The target was a bacterial protein containing an HTH cro/C1-type domain, a helix-turn-helix fold commonly associated with DNA binding.

Target sequence: MEFNTNMKKMFGKRLRELRTSKMLTQETVAELIDIKPENYSRIENGLSFPKPENIVKISKVLNVEIAELFQFSHLNDYDKILDAIIEKLKTDKDTTVITYKFLKSIGKL

The site was largely helical. It included an exposed loop methionine, M23, a polar stretch around R16, R19, Q26, E27, S41 and N45, and a C-terminal patch bearing I98, K101, F102 and I106. The starting design was an 88-residue minibinder of three helices.

Starting sequence: MSEREVRRLARRLAEAGARVVRRAMERRGPGNLTRGEREAKALTLAVDYLQDMLRTADDPEERRRILAELVDAGEDLSAAIRRVLAEQ

A model of the two together, with the target as the first chain:
């Protein structure tokens, strides 16, 4: 795996994290930065990397500093993420039911 | 329903769900959503995820499976949005 491929994957995951935290759809972000939704989807899936002008537009749409787009070290800590999820699900029945419904809805159960 | 019609409806539903949830977050603060609002949030994200999967899927059989899931999730999201709005 090349360094650039890993960076594109991490950057895409970070964009998805920031976008969903603000409850914006991919379609809405793509529309606001004036690119096709398919092209935005490729960025989030790590299949392409945005041109510098689109990085600036994305930061403005997400209302974050550009540096925040590159803060993705936490996305590689699988064990910490898994432990946090397990602990939450064990202690929060409502979240467990909602998580189950989400996974079922996207065909992952 | 045609693929184009499913995608158009799903887009509108995801946008509506996102708007409803954003307004709830503005009123109550993040972390204080009602059960119904949390369900609408999860279903909005599910529909958005399914649309993303469809945008990058090339295999016709996989695309058909994703479309079927999108119809089901869209119906659930529509119901969830109506429930949240009825509570206002």
């Amino acid at each position: 795996m090349e360094f650039n491929t890993n960076m594109k994957k991490m950057f895409g995951k970070r964009l998805r994290e920031l976008r969903t935290s603000k409850m914006l759809t991919q379609e809405t972000v793509a529309e606001l930065i004036d690119i096709k939704p398919e092209n935005y989807s490729r960025i989030e899936n790590g299949l392409s990397f945005p041109k510098p002008e689109n990085i600036v537009k994305i930061s403005k749409v997400l209302n974050v500093e550009i540096a925040e787009l590159f803060q993705f070290s936490h996305l590689n800590d699988y064990d910490k993420i898994l432990d946090a999820i397990i602990e939450k699900l064990k202690t929060d029945k409502d979240t467990t039911v909602i998580t189950y419904k989400f996974l079922k809805s996207i065909g992952k159960l | 329903m045609s693929e184009r019609e499913v995608r158009r409806l799903a887009r509108r539903l995801a946008e509506a769900g996102a708007r409803v949830v954003r307004r709830a977050m503005e009123r109550r603060g993040p972390g204080n959503l009602t059960r119904g609002e949390r369900e609408a949030k999860a279903l909005t994200l599910a529909v958005d995820y399914l649309q993303d999967m469809l945008r990058t899927a090339d295999d016709p059989e996989e695309r058909r499976r994703i479309l079927a899931e999108l119809v089901d999730a869209g119906e659930d999201l529509s119901a969830a949005i109506r429930r949240v709005l009825a509570e206002q």

All structures and binding outcomes here were computed, not measured. Each candidate was made from, and compared with, the best design so far, termed the incumbent. Mutations always refer to the binder.

## Candidate 1

Y49E altered a helix 2 tyrosine lying against target R16 and I106, and E69R a helix 3 glutamate that grazed target K104, S105 and G107. Binding was examined by prediction, and the result was a large gain over the starting design. E49 formed a salt bridge with target R16 and still met I106, while R69 rested on target I106 and G107. Charge pairing and added packing may both have helped, and both mutations were retained.

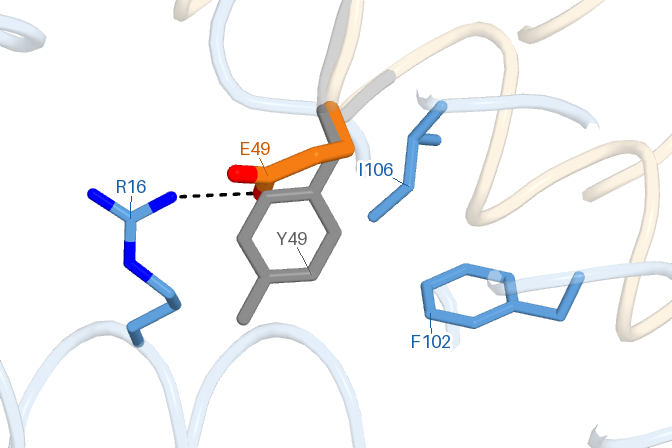
Y49E beside target R16, F102 and I106, with the old side chain gray, the new one orange and target residues blue. Each close-up shows one of several predicted models, with close polar atoms joined by dashes; a bond that most other predictions lack is treated as absent in the text.

## Candidate 2

M25I changed a helix 1 contact with target M23. R55E reversed a helix 2 charge that paired with target E27, on a side chain also engaging target Q26, P37 and S41. The variant was predicted to be much the weaker binder. No reliable pose emerged; a glutamate facing target E27 was a plausible cause, although M25I could have contributed.

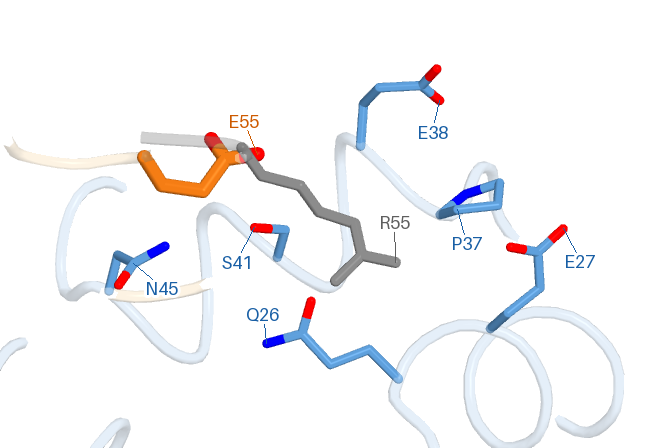
R55E with target Q26, E27, P37, E38, S41 and N45.

## Candidate 3

T56N replaced a helix 2 residue just reaching target S41 and N45, and D72S a helix 3 residue without steady contact. The pair was expected to improve binding, and was carried forward. N56 hydrogen-bonded to target S41 while S72 remained uninvolved, so the longer amide was the likelier contributor.

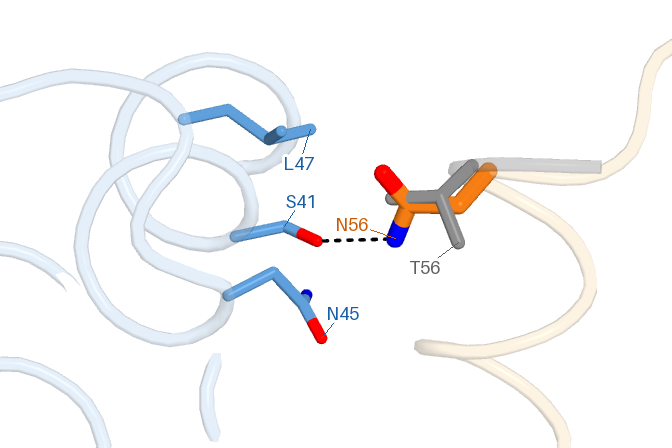
T56N near target S41, N45 and L47.

## Candidate 4

D48Q and D52N neutralized two helix 2 aspartates. D48 had paired with target R19 and engaged T25 and the Q26 backbone; D52 had paired with target R16 and hydrogen-bonded to Q26, S41 and N45. The computed verdict was a large loss. N52 preserved those hydrogen bonds, and Q48 still reached target R19 and T25, but both salt bridges and the backbone bond disappeared, which probably explained the decline.

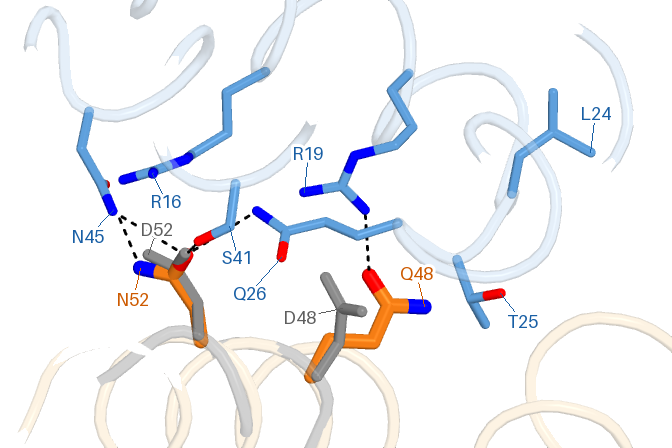
D52N and D48Q among target R16, R19, Q26, S41 and N45.

## Candidate 5

R35L, A46P, R55Q and N56L all lay in helix 2, where the old residues had respectively contacted target D94, F102, the E27 region and S41. Predicted binding fell far below the incumbent's, and no dependable pose was obtained. A mid-helix proline and the removal of polar bonds at 55 and 56 were both credible causes.

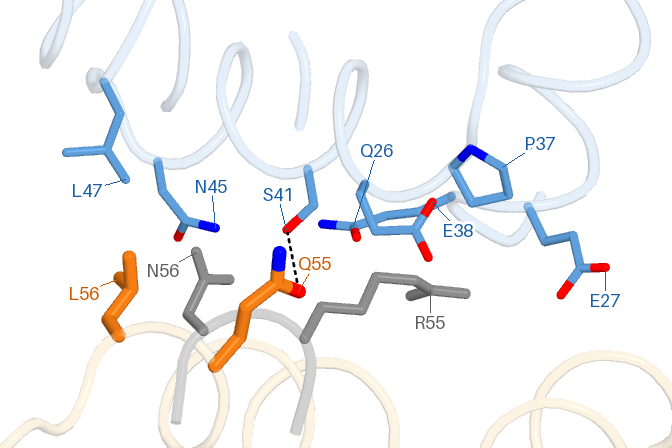
R55Q and N56L facing target Q26, E27, P37 and S41.

## Candidate 6

L45F enlarged a leucine resting on target T20 and M23, and D52E lengthened the aspartate bonded to target R16, Q26, S41 and N45. This variant was modelled as a far weaker binder. Both residues kept their partners, but E52 approached the like-charged target E44. Binder R22 and T44 lost their packing against target M23, and N56 its hydrogen bond, suggesting that extra bulk disturbed the fit.

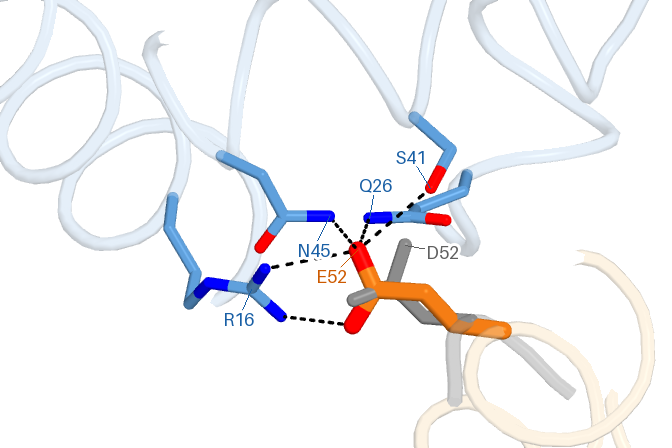
D52E with target R16, Q26, S41 and N45.

## Candidate 7

R35L removed an arginine paired with target D94 but close to the like-charged K101, and D52N neutralized the partner of target R16. L43F and M53Q replaced residues that only brushed target S105 and I106, respectively. Together they were expected to strengthen binding, and all four entered the incumbent.

L35 lay against target D94 and I98, F43 against target K101, and Q53 hydrogen-bonded to the target I106 backbone. N52 kept its three polar partners, and binder R38 gained a bond to target T95. These contacts, with relief of repulsion, apparently outweighed the salt bridges lost at binder positions 35, 38, 49 and 52. The tolerance of N52 here pointed towards D48Q as the main liability in candidate 4.

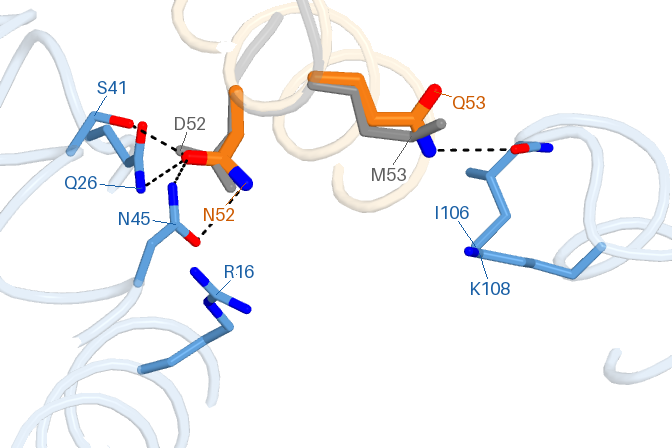
D52N and M53Q near target R16, Q26, S41, N45 and I106.

## Candidate 8

A57T in a loop and G74N in helix 3 changed residues with no lasting target contact. The predicted verdict was neutral. Neither replacement engaged the target, and the incumbent stood.

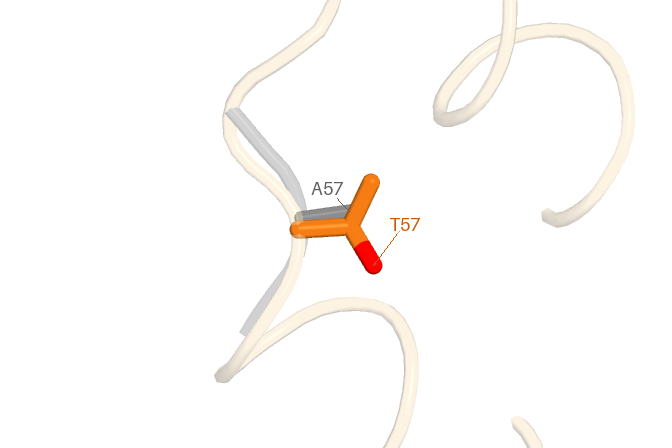
A57T, with no target residue close enough to draw.

## Candidate 9

V21G, E49D, Q53G and R69A shortened side chains contacting target M23 (V21), I106 (E49 and Q53) and G107 (R69). The computed result was a large loss relative to the incumbent. The complex could not be modelled with confidence, perhaps because contacts were stripped from two patches while the glycines destabilized the helices.

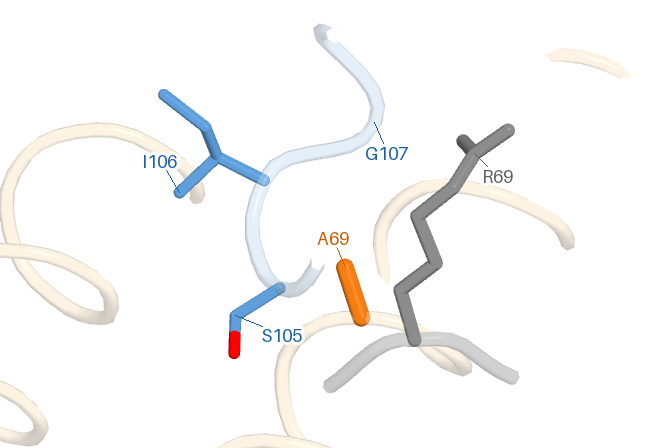
R69A, laid onto the earlier design's pose, near target S105, I106 and G107.

## Candidate 10

A18W enlarged a helix 1 alanine against target M23, and A42M a helix 2 alanine at the edge of target I98 and F102. The variant was the weaker binder in prediction, by a wide margin. W18 reached target T20, M23 and L24, and M42 reached target I98, K101 and F102. Although binder E49 regained its salt bridge, K41 and F43 lost their packing, so the larger residues may have wedged the surfaces apart.

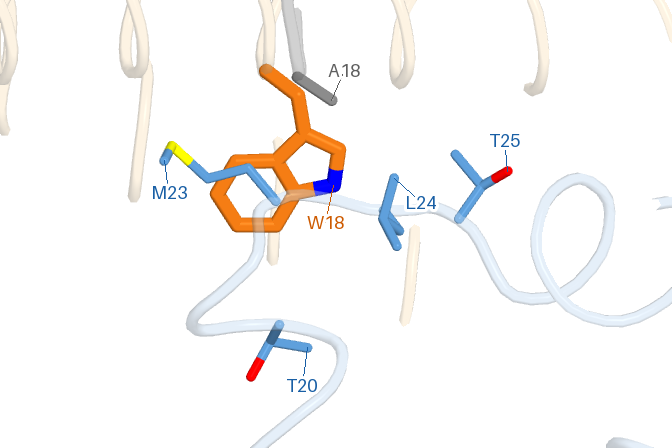
A18W against target T20, M23, L24 and T25.

## Candidate 11

S2N near the N-terminus and V71A in helix 3 affected residues outside the interface. They were expected to leave binding as it was. Neither gained a contact, and neither was kept.

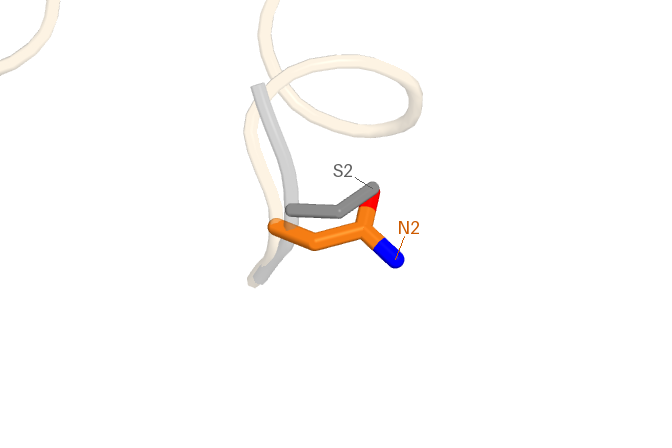
S2N, with no target residue within drawing range.

## Candidate 12

R19E in binder helix 1 and D58T in a loop replaced charged residues lacking steady target partners. The computed verdict was essentially no change. Both stayed clear of the target, which presumably made their charges unimportant, and the incumbent remained.

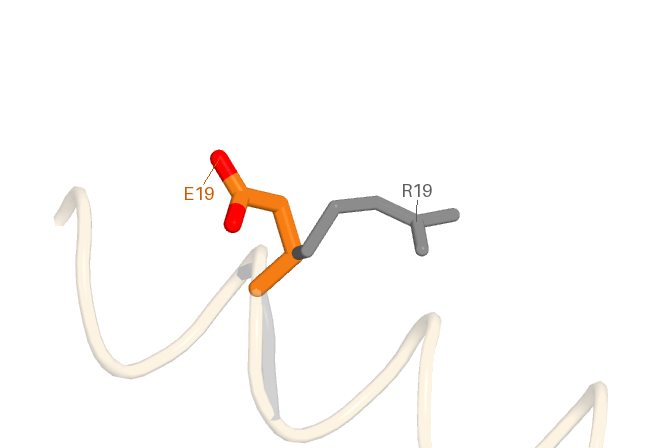
Binder mutation R19E, with no target residue near enough to show.

## Candidate 13

R11K altered a helix 1 contact with target E27 and E31. D48F, E49Q and N52H replaced the partners of target R19, I106 and the Q26, S41 and N45 cluster, respectively. Predicted binding dropped far below the incumbent's. K11 and Q49 retained their packing, F48 lay on target T20 and T25, and H52 on target R16. Salt bridges at binder 11, 48 and 55 vanished, as did the hydrogen bonds at 52; packing evidently substituted poorly for this polar network.

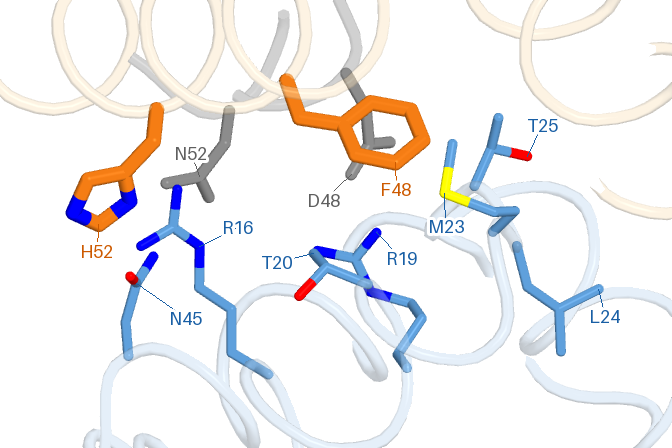
D48F and N52H near target R16, R19, T20, T25 and N45.

## Candidate 14

V71A and L85R changed helix 3 residues that did not engage the target. The variant was modelled as neither stronger nor weaker. The replacements likewise found no partners and were not adopted.

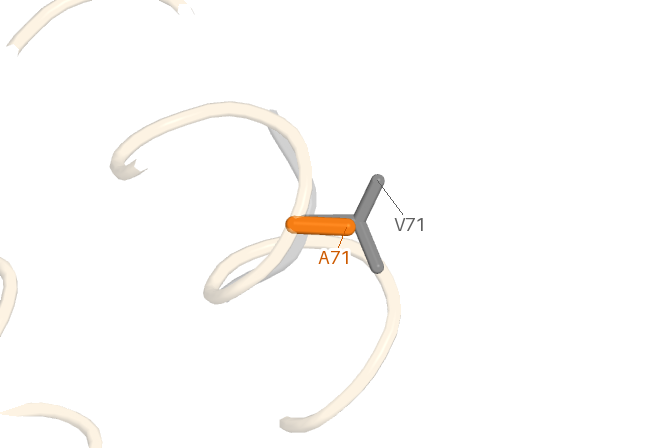
V71A, with no target residue close enough to appear.

## Candidate 15

A18E, D48Y, E49I and R69Q replaced residues contacting target M23, R19, I106 and G107, respectively. They were expected to weaken binding severely. No trustworthy pose resulted. Placing a charge against the methionine and removing the partner of target R19 were likely, though inseparable, causes.

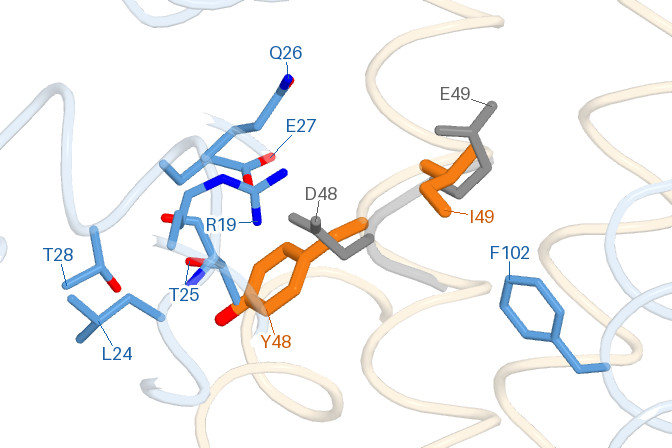
D48Y and E49I, laid onto the earlier design's pose, near target R19, T25, Q26 and F102.

## Candidate 16

N52E replaced the amide bonded to target Q26, S41 and N45, and R55W the arginine engaging target Q26, E27, P37 and S41. The predicted verdict was a heavy loss. E52 paired with target R16 but kept only the N45 hydrogen bond, while W55 lay on target S41, R42, N45 and L47. The new contacts apparently could not repay the loss of bonds to target Q26, E27 and S41.

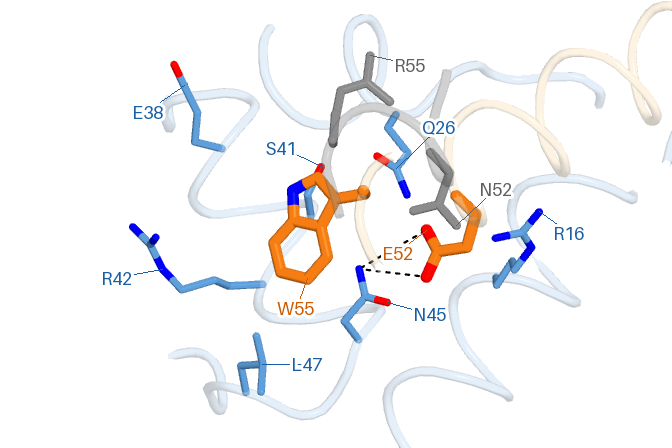
R55W and N52E among target R16, Q26, S41, R42, N45 and L47.

## Candidate 17

D48R and E49K reversed the charges of residues touching target R19 and I106, respectively. The computed result was a large loss against the incumbent, without a credible pose. Both new cations would probably have been repelled by target R16 and R19.

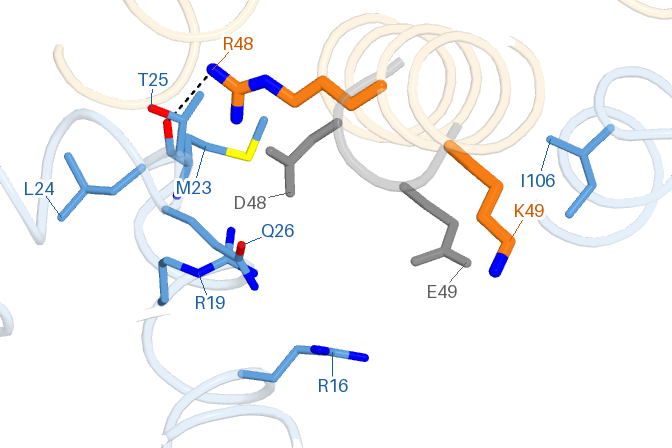
D48R and E49K near target R16, R19, Q26 and I106.

## Candidate 18

A18E and L50K placed charges where nonpolar residues had rested on target M23 and I106. The variant was predicted to bind far more weakly, and its placement was uncertain. Burying charges against hydrophobic side chains was the probable cost.

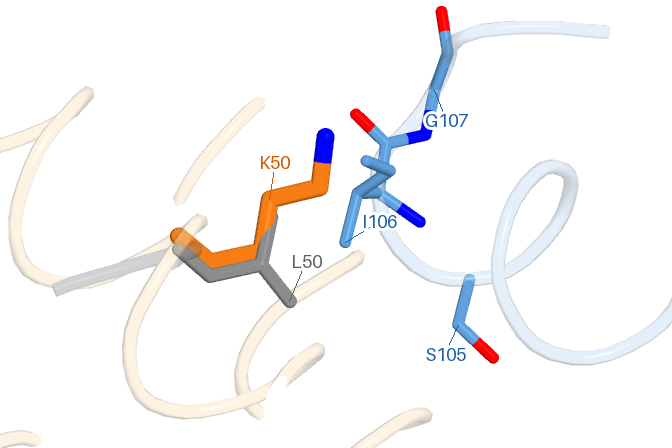
L50K, laid onto the earlier design's pose, near target S105, I106 and G107.

## Candidate 19

A42P and Q51R changed helix 2 residues in marginal contact, the first with target I98 and F102 and the second with target E27. They were expected to weaken binding greatly. No convincing pose was found. Proline may have distorted the main binding helix, although Q51R was never tested alone.

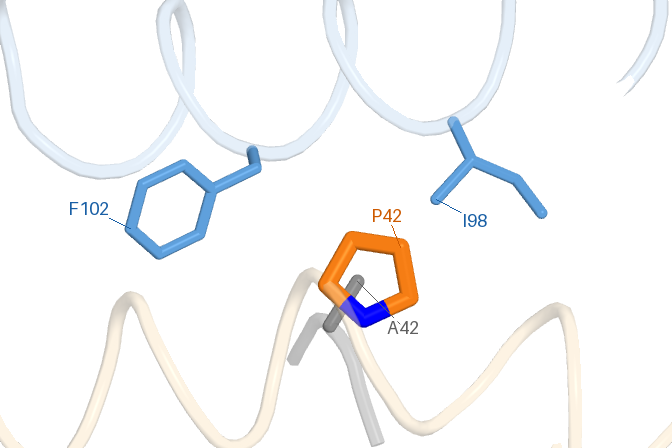
A42P, laid onto the earlier design's pose, near target I98 and F102.

## The resulting design

Candidate 7 was the best overall, with a confidently modelled interface and predicted binding far above that of the start. It carried R35L, L43F, Y49E, D52N, M53Q, T56N, E69R and D72S.

Final sequence: MSEREVRRLARRLAEAGARVVRRAMERRGPGNLTLGEREAKAFTLAVDELQNQLRNADDPEERRRILARLVSAGEDLSAAIRRVLAEQ

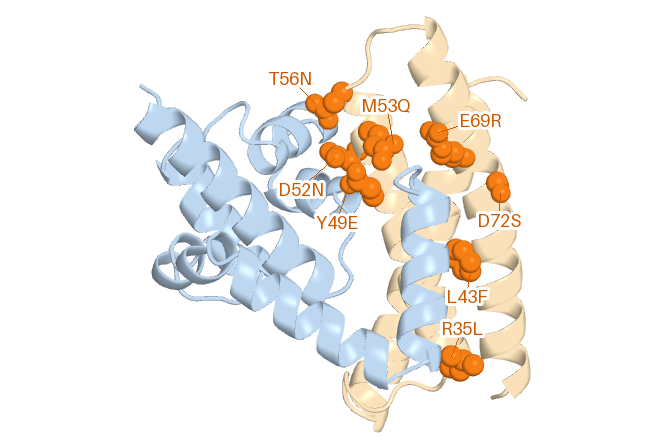
The final complex, with the target pale blue, the binder pale orange and side chains differing from the start as orange spheres.

Because mutations were tested in groups, individual preferences remained inferences. The predictions favored a polar core on helix 2: aspartate at 48 for target R19, a short hydrogen-bonding residue (asparagine or aspartate) at 52 for target Q26, S41 and N45, arginine at 55 for target E27, and asparagine at 56 for target S41.

Around this core, they favored enclosing target M23 with binder A18, V21, M25 and L45, supported by R22, K41 and T44. The target's C-terminal patch was best matched by nonpolar L35, F43, A46 and L50, with E39 pairing with target K101, Q53 bonding to the target I106 backbone, and E49 and R69 packing alongside.

The predictions disfavored variants with bulk at binder 18, 42 or 45, longer side chains at 52, charges at 18 or 50, cations at 48 and 49, replacement of D48 or R55, or proline in helix 2. Changes confined to positions away from the target made little predicted difference.